The site in this run posed a problem of shape more than of charge. It lay on a bacterial phasin domain-containing protein, along helices and a loop rich in tryptophan, methionine and leucine. Such a surface offers few polar anchors, so a binder has to cover greasy side chains closely without crowding them. All structures here were computed, and every change in binding was a prediction, not a measurement.

Target sequence: MNQQFRMVKQMIDMQRASSDGMINSMIMMWDQTGSFLEGAAWLPEEGRKALKQWIDMNKKACENLKNAIDSGYSSMEGFCGATAQKEERHAA

Starting design: PSPFFYADQETMNFPLDVVRDAIKKRKAAAADGDIDDDEDQQRKSFLAMILIKLLMAADNDDDEERAMSLLREVLA

The starting minibinder, 76 residues long, met the target with an N-terminal loop and two helices. Each variant was made from the best design so far and compared with it.

P15D put a carboxylate in the binder's first helix, where proline had rested against target W54. The mutation was predicted to be damaging and was dropped. No reliable pose emerged, but a plausible cause was the cost of stripping water from a negative charge beside a nonpolar ring.

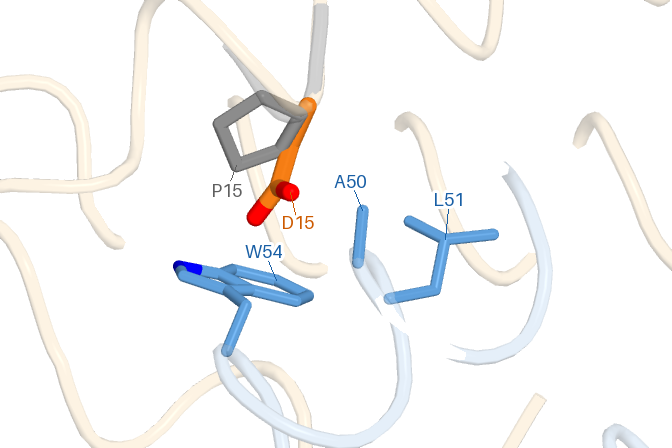
P15D overlaid on the earlier pose near target A50, L51 and W54, with the old side chain gray, the new one orange and target residues blue. Dashes in these pictures mark polar contacts in a single prediction; only those that persist from model to model count as bonds in the text.

A29K, also in the first helix, replaced an alanine that had no consistent contact with the target. It was predicted to be tolerated, and the starting design stayed in place. The lysine found no partner either, probably because it faced solvent. Elsewhere, binder F46 gained target W42 while F14, A22 and K25 lost contacts, with no net effect.

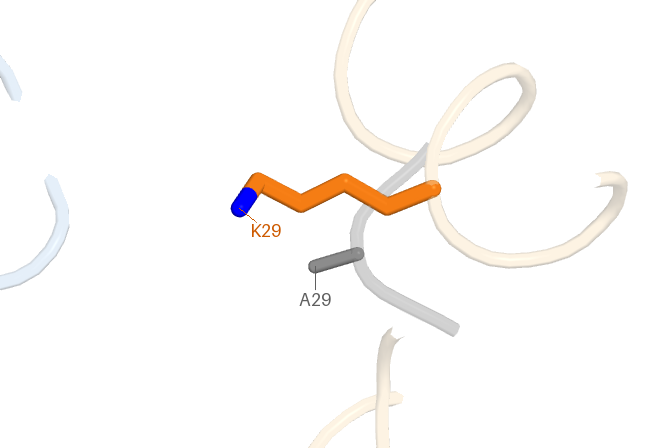
A29K, with no target residue near enough to draw.

In the second helix, R43F exchanged an arginine lying against target W42 for an aromatic ring. This was computed to be unfavorable and was set aside. The variant could not be placed with confidence. Arginine may have suited this spot because it can lie along an indole while keeping its charged tip in water.

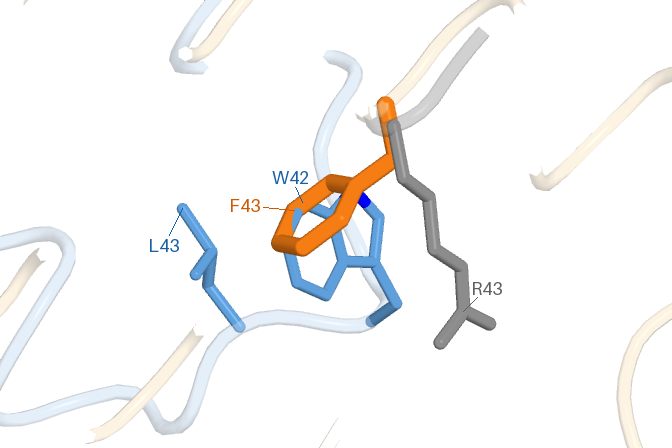
R43F superimposed on the earlier pose, beside target W42 and L43.

Binder A22 touched the same tryptophan from the first helix, and A22R made it long and charged. The modelled interaction got weaker, so alanine stayed. With no trustworthy pose, the reason could only be inferred: a space against the target's loop that fitted a methyl group probably could not hold arginine.

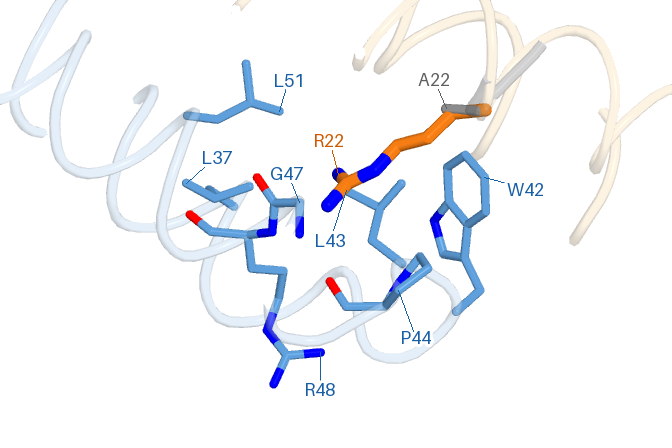
A22R overlaid on the earlier pose, among target residues including W42, L43, P44 and L51.

A57I enlarged a second-helix alanine that only grazed target W54. The predicted effect was neutral, and the mutation was not kept. Isoleucine reached target W30 and W54, and binder M56 picked up M29, but binder F5 lost M26. The gains and the loss may have cancelled.

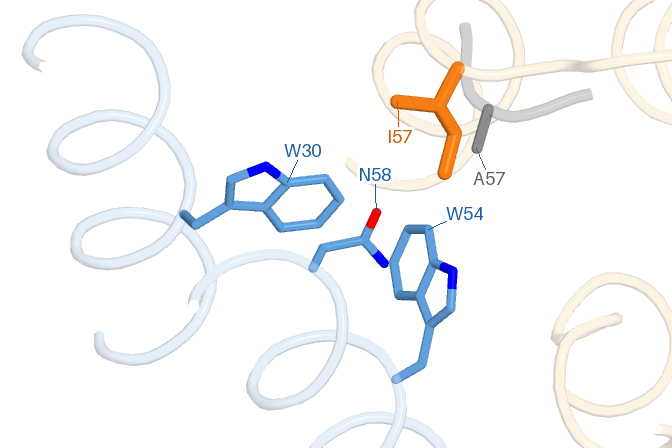
A57I with target W30, W54 and N58.

L54I moved the branch point of a second-helix leucine that sat against the target's own W54. It was predicted to be advantageous, and this variant became the best design so far. Isoleucine touched the same tryptophan and nothing new, so the contacts did not explain the gain. A subtle difference in fit was one possibility.

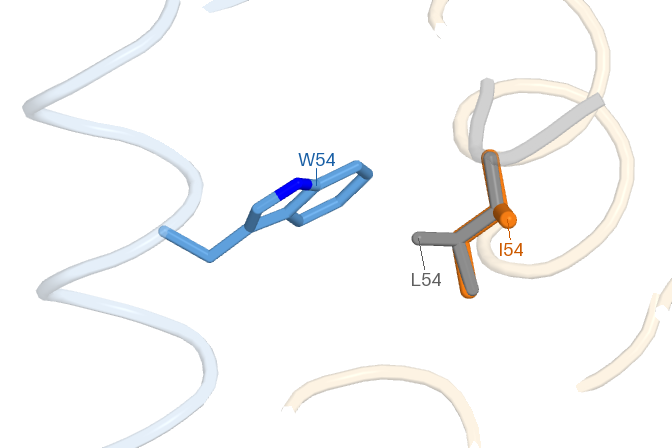
Binder mutation L54I next to target W54.

On that background, F14K replaced a first-helix phenylalanine that leaned on target A50. The modelled interaction got stronger, and the mutation was carried forward with L54I. The lysine made no persistent contact with the target. Perhaps a large ring had been poorly accommodated against so small a partner, and removing it mattered more than what replaced it.

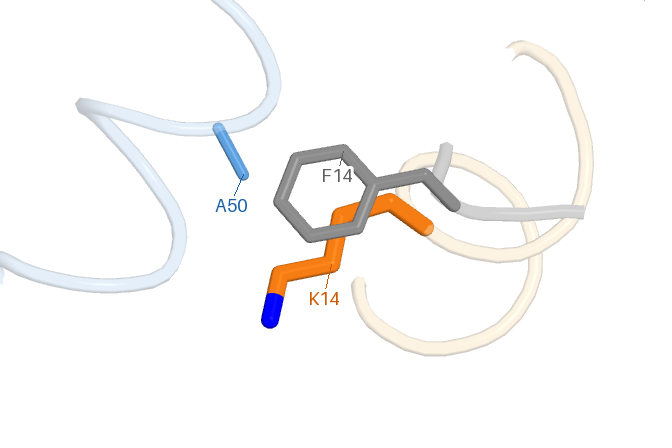
F14K near target A50.

I54R brought a charge to the binder position where isoleucine met target W54. Predicted binding hardly changed, and isoleucine was retained. Arginine still lay against the indole, as its long stem and flat tip allow. Binder T11, M12 and P15 gained target W54, M57 and L51 respectively, while A22 and M56 lost their partners. The position apparently did not need a purely nonpolar residue.

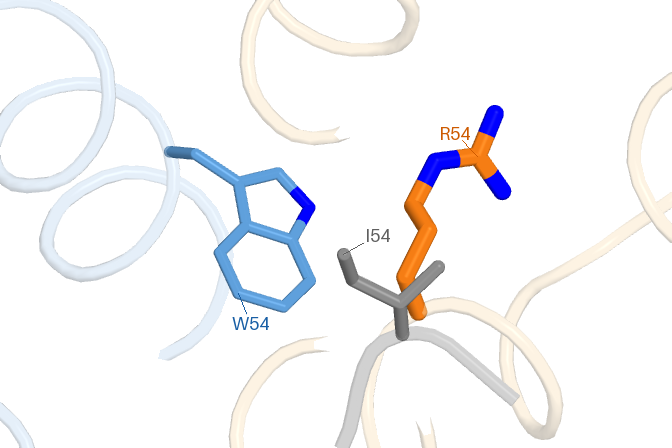
Binder mutation I54R next to target W54.

Binder K53 stretched from the second helix across target M29, W30 and T33, and K53M removed its charge. The mutation was predicted to be tolerated but was not adopted. Methionine held M29 and W30 and traded T33 for W54. This suggested that lysine served here mainly as a slender, flexible chain.

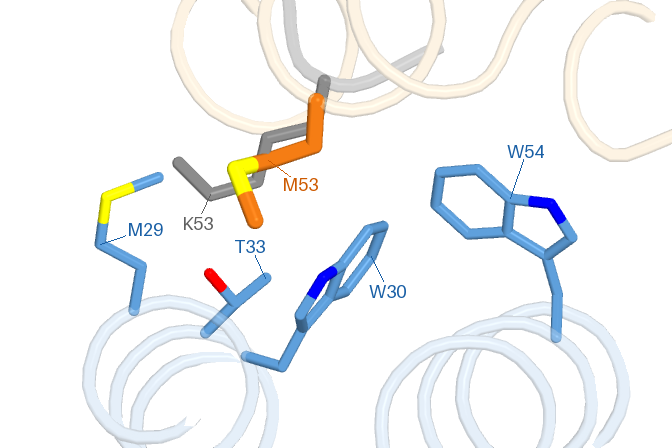
K53M among target M29, W30, T33 and W54.

I50W placed the largest side chain where a second-helix isoleucine had only brushed target T33, L51 and W54. The predicted effect was strongly negative, and the variant was discarded. It gave no dependable pose. Light contact with surrounding residues evidently need not mean spare room, and a rigid indole probably held the two surfaces apart.

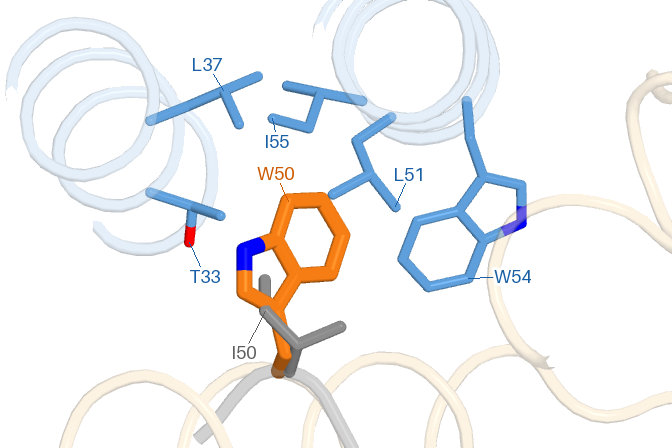
I50W laid onto the earlier pose, with target T33, L37, L51, W54 and I55.

F46M altered the second-helix ring that nestled among target F36, L37, A40 and L43. It was computed to be unfavorable, so phenylalanine stayed. Methionine kept F36 and A40 but let go of both leucines, and probably filled the hollow less completely. A new hydrogen bond from binder K25 to the backbone of target W42 and closer contact between binder I50 and target L51 did not compensate.

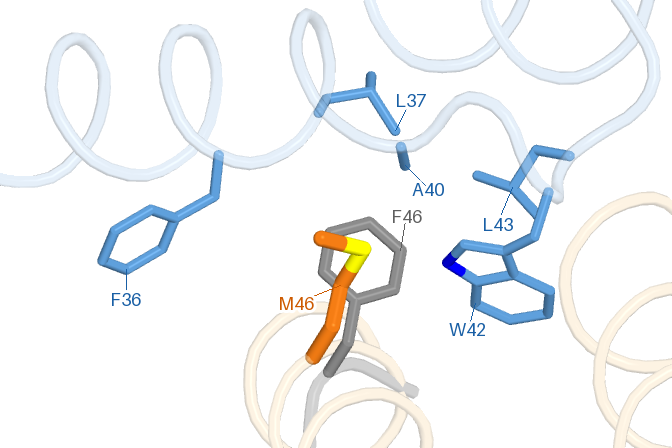
F46M with target F36, L37, A40, W42 and L43.

A57H gave a polar ring to the binder alanine that now skimmed target W54 and N58. The modelled interaction stayed about as strong, and the best design so far was unchanged. Histidine touched target W30, the pose shifted, and binder M56 left target M29. As with isoleucine, a longer reach from this position seemed only to rearrange contacts.

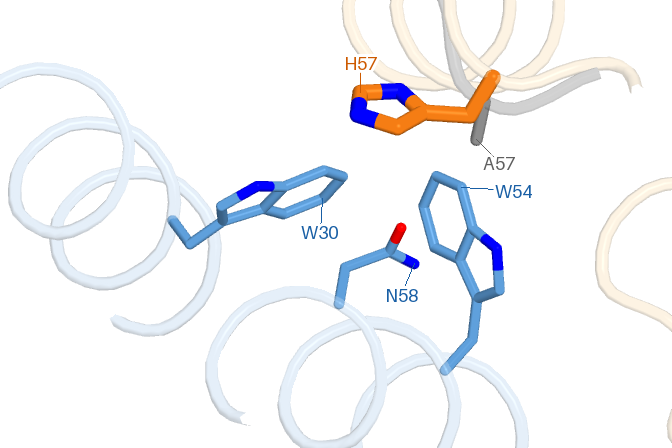
A57H with target W30, W54 and N58.

K53Y put an aromatic ring in place of the binder lysine spanning target M29, W30 and T33. The predicted effect was negative, and lysine was kept. Tyrosine held those partners and added W54, but binder A22 lost W42, M49 lost F36, and F46 exchanged L43 for W42. Unlike flexible lysine or methionine, the stiff ring may have made room for itself at the expense of packing farther along the site.

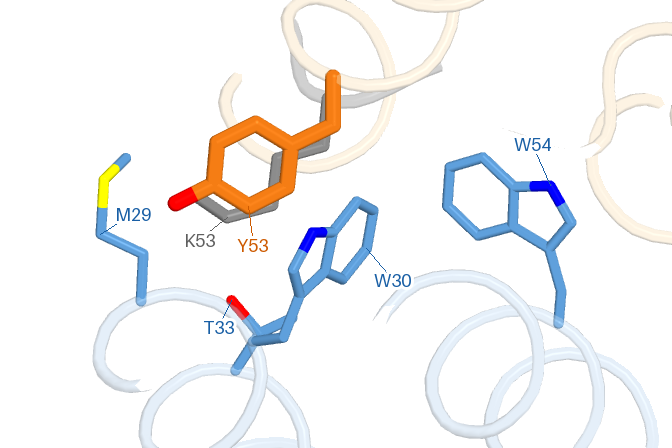
K53Y among target M29, W30, T33 and W54.

K14A trimmed the binder lysine introduced earlier, which had no stable partner on the target. It was predicted to be tolerated, and lysine remained. Alanine likewise made no lasting contact. Since the two performed alike, the earlier gain more likely came from losing phenylalanine than from adding a charge.

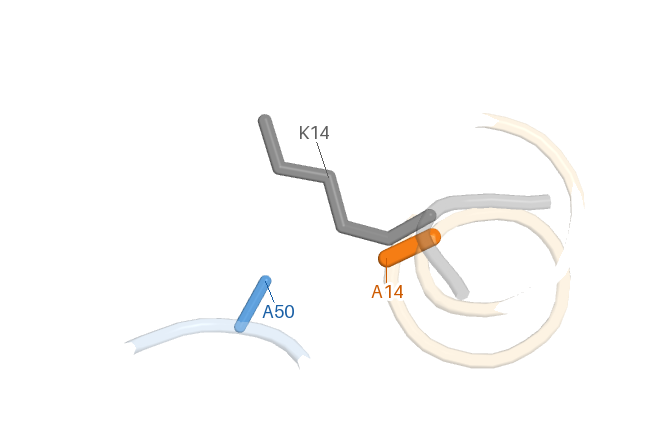
K14A near target A50.

R43F was tried again, now alongside F14K and L54I, with the binder's arginine still resting on target W42. It was computed to be strongly unfavorable and was rejected. Once more no reliable pose was found. The result on both backgrounds suggested that a phenyl ring could not stand in for arginine's reach and polar tip, even beside an aromatic partner.

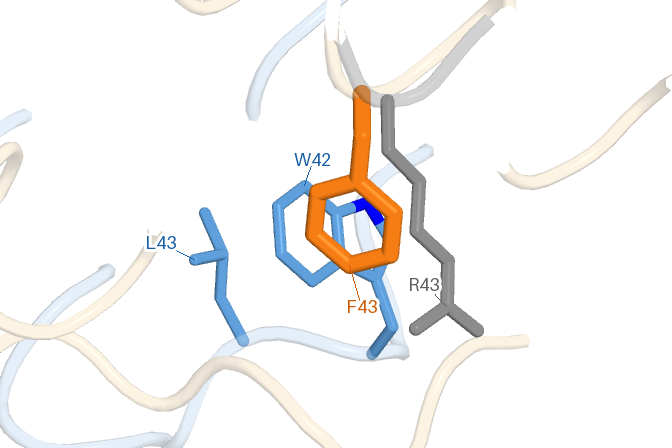
R43F superimposed on the earlier pose, with target W42 and L43.

P15L substituted leucine for the first-helix proline that touched target W54. The modelled interaction got much stronger, making this the best design so far. Leucine contacted both L51 and W54. In the binder's N-terminal loop, F4 gained target I23 and a backbone hydrogen bond to W30, and F5 gained M29, although M56 in the second helix lost M29. A larger nonpolar side chain probably filled a patch that aspartate had not suited, and replacing proline may also have let the helix and loop settle differently.

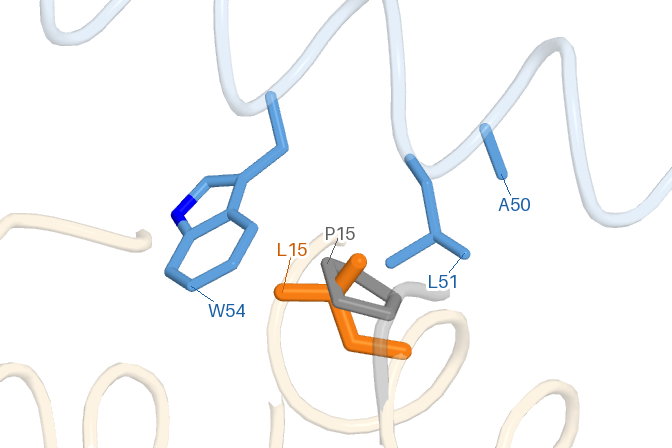
P15L with target A50, L51 and W54.

In that design, L47Y changed a second-helix leucine lying against target W42. The mutation was predicted to be damaging and was not carried forward. Tyrosine still touched W42, but binder A22 and K25 lost that residue, and V18 lost target L51. The bulkier ring may have pushed the first helix away from the target.

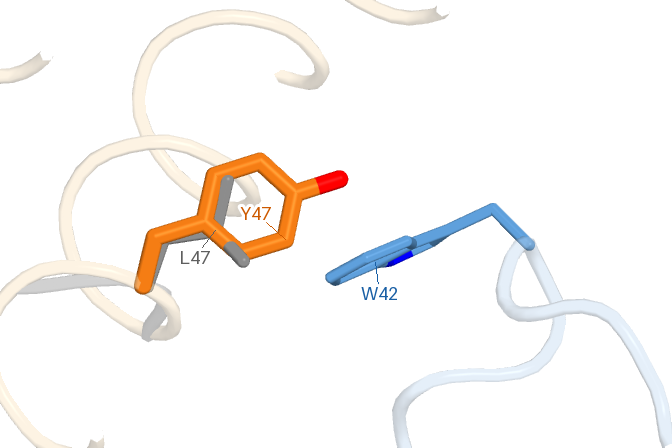
L47Y beside target W42.

Y6S removed a ring from the binder's N-terminal loop, where tyrosine touched target M57 and hydrogen-bonded through its backbone to W54 and N58. The predicted effect was negligible, and tyrosine was left in place. Serine lost M57 but preserved the hydrogen bonds, suggesting that the main chain mattered more here than the ring.

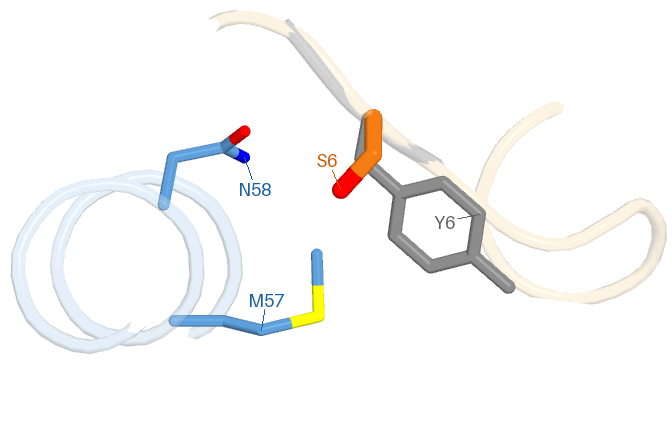
Y6S with target M57 and N58.

The best design overall carried F14K, P15L and L54I. It was predicted to bind far more strongly than the starting design, and its interface was modelled with confidence. In that model, binder K14 touched target A50 and formed a salt bridge with E46, a pairing not seen when lysine was introduced and not tested separately.

Final design: PSPFFYADQETMNKLLDVVRDAIKKRKAAAADGDIDDDEDQQRKSFLAMILIKILMAADNDDDEERAMSLLREVLA

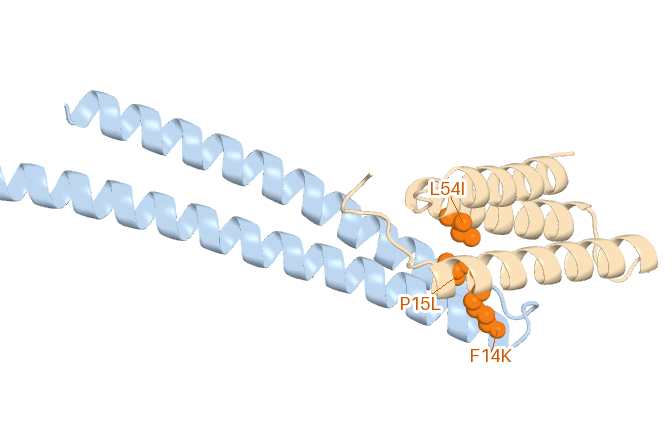
The final complex, with the target pale blue, the binder pale orange and side chains that differ from the start as orange spheres.

Overall, the predictions favored close nonpolar cover with carefully sized side chains. Around target L51 and W54, they favored leucine at binder position 15, the largest single gain, and isoleucine over leucine at 54, where arginine did about as well. The hollow formed by target F36, L37, A40 and L43 was better served by phenylalanine at binder 46 than by methionine. Target W42 was best flanked by the binder's small A22, aliphatic L47 and long, polar-tipped R43, and target M29 and W30 by a flexible lysine or methionine at 53. Binder F4 and F5 covered the methionine-rich stretch around target M26, though neither was varied, and position 6 seemed to contribute through its backbone. Binder positions 29 and 57 accepted changes without benefit. The predictions argued against aspartate at binder 15, arginine at 22, and the aromatic residues tried at 14, 43, 47, 50 and 53: a target rich in rings did not reward simply adding more of them.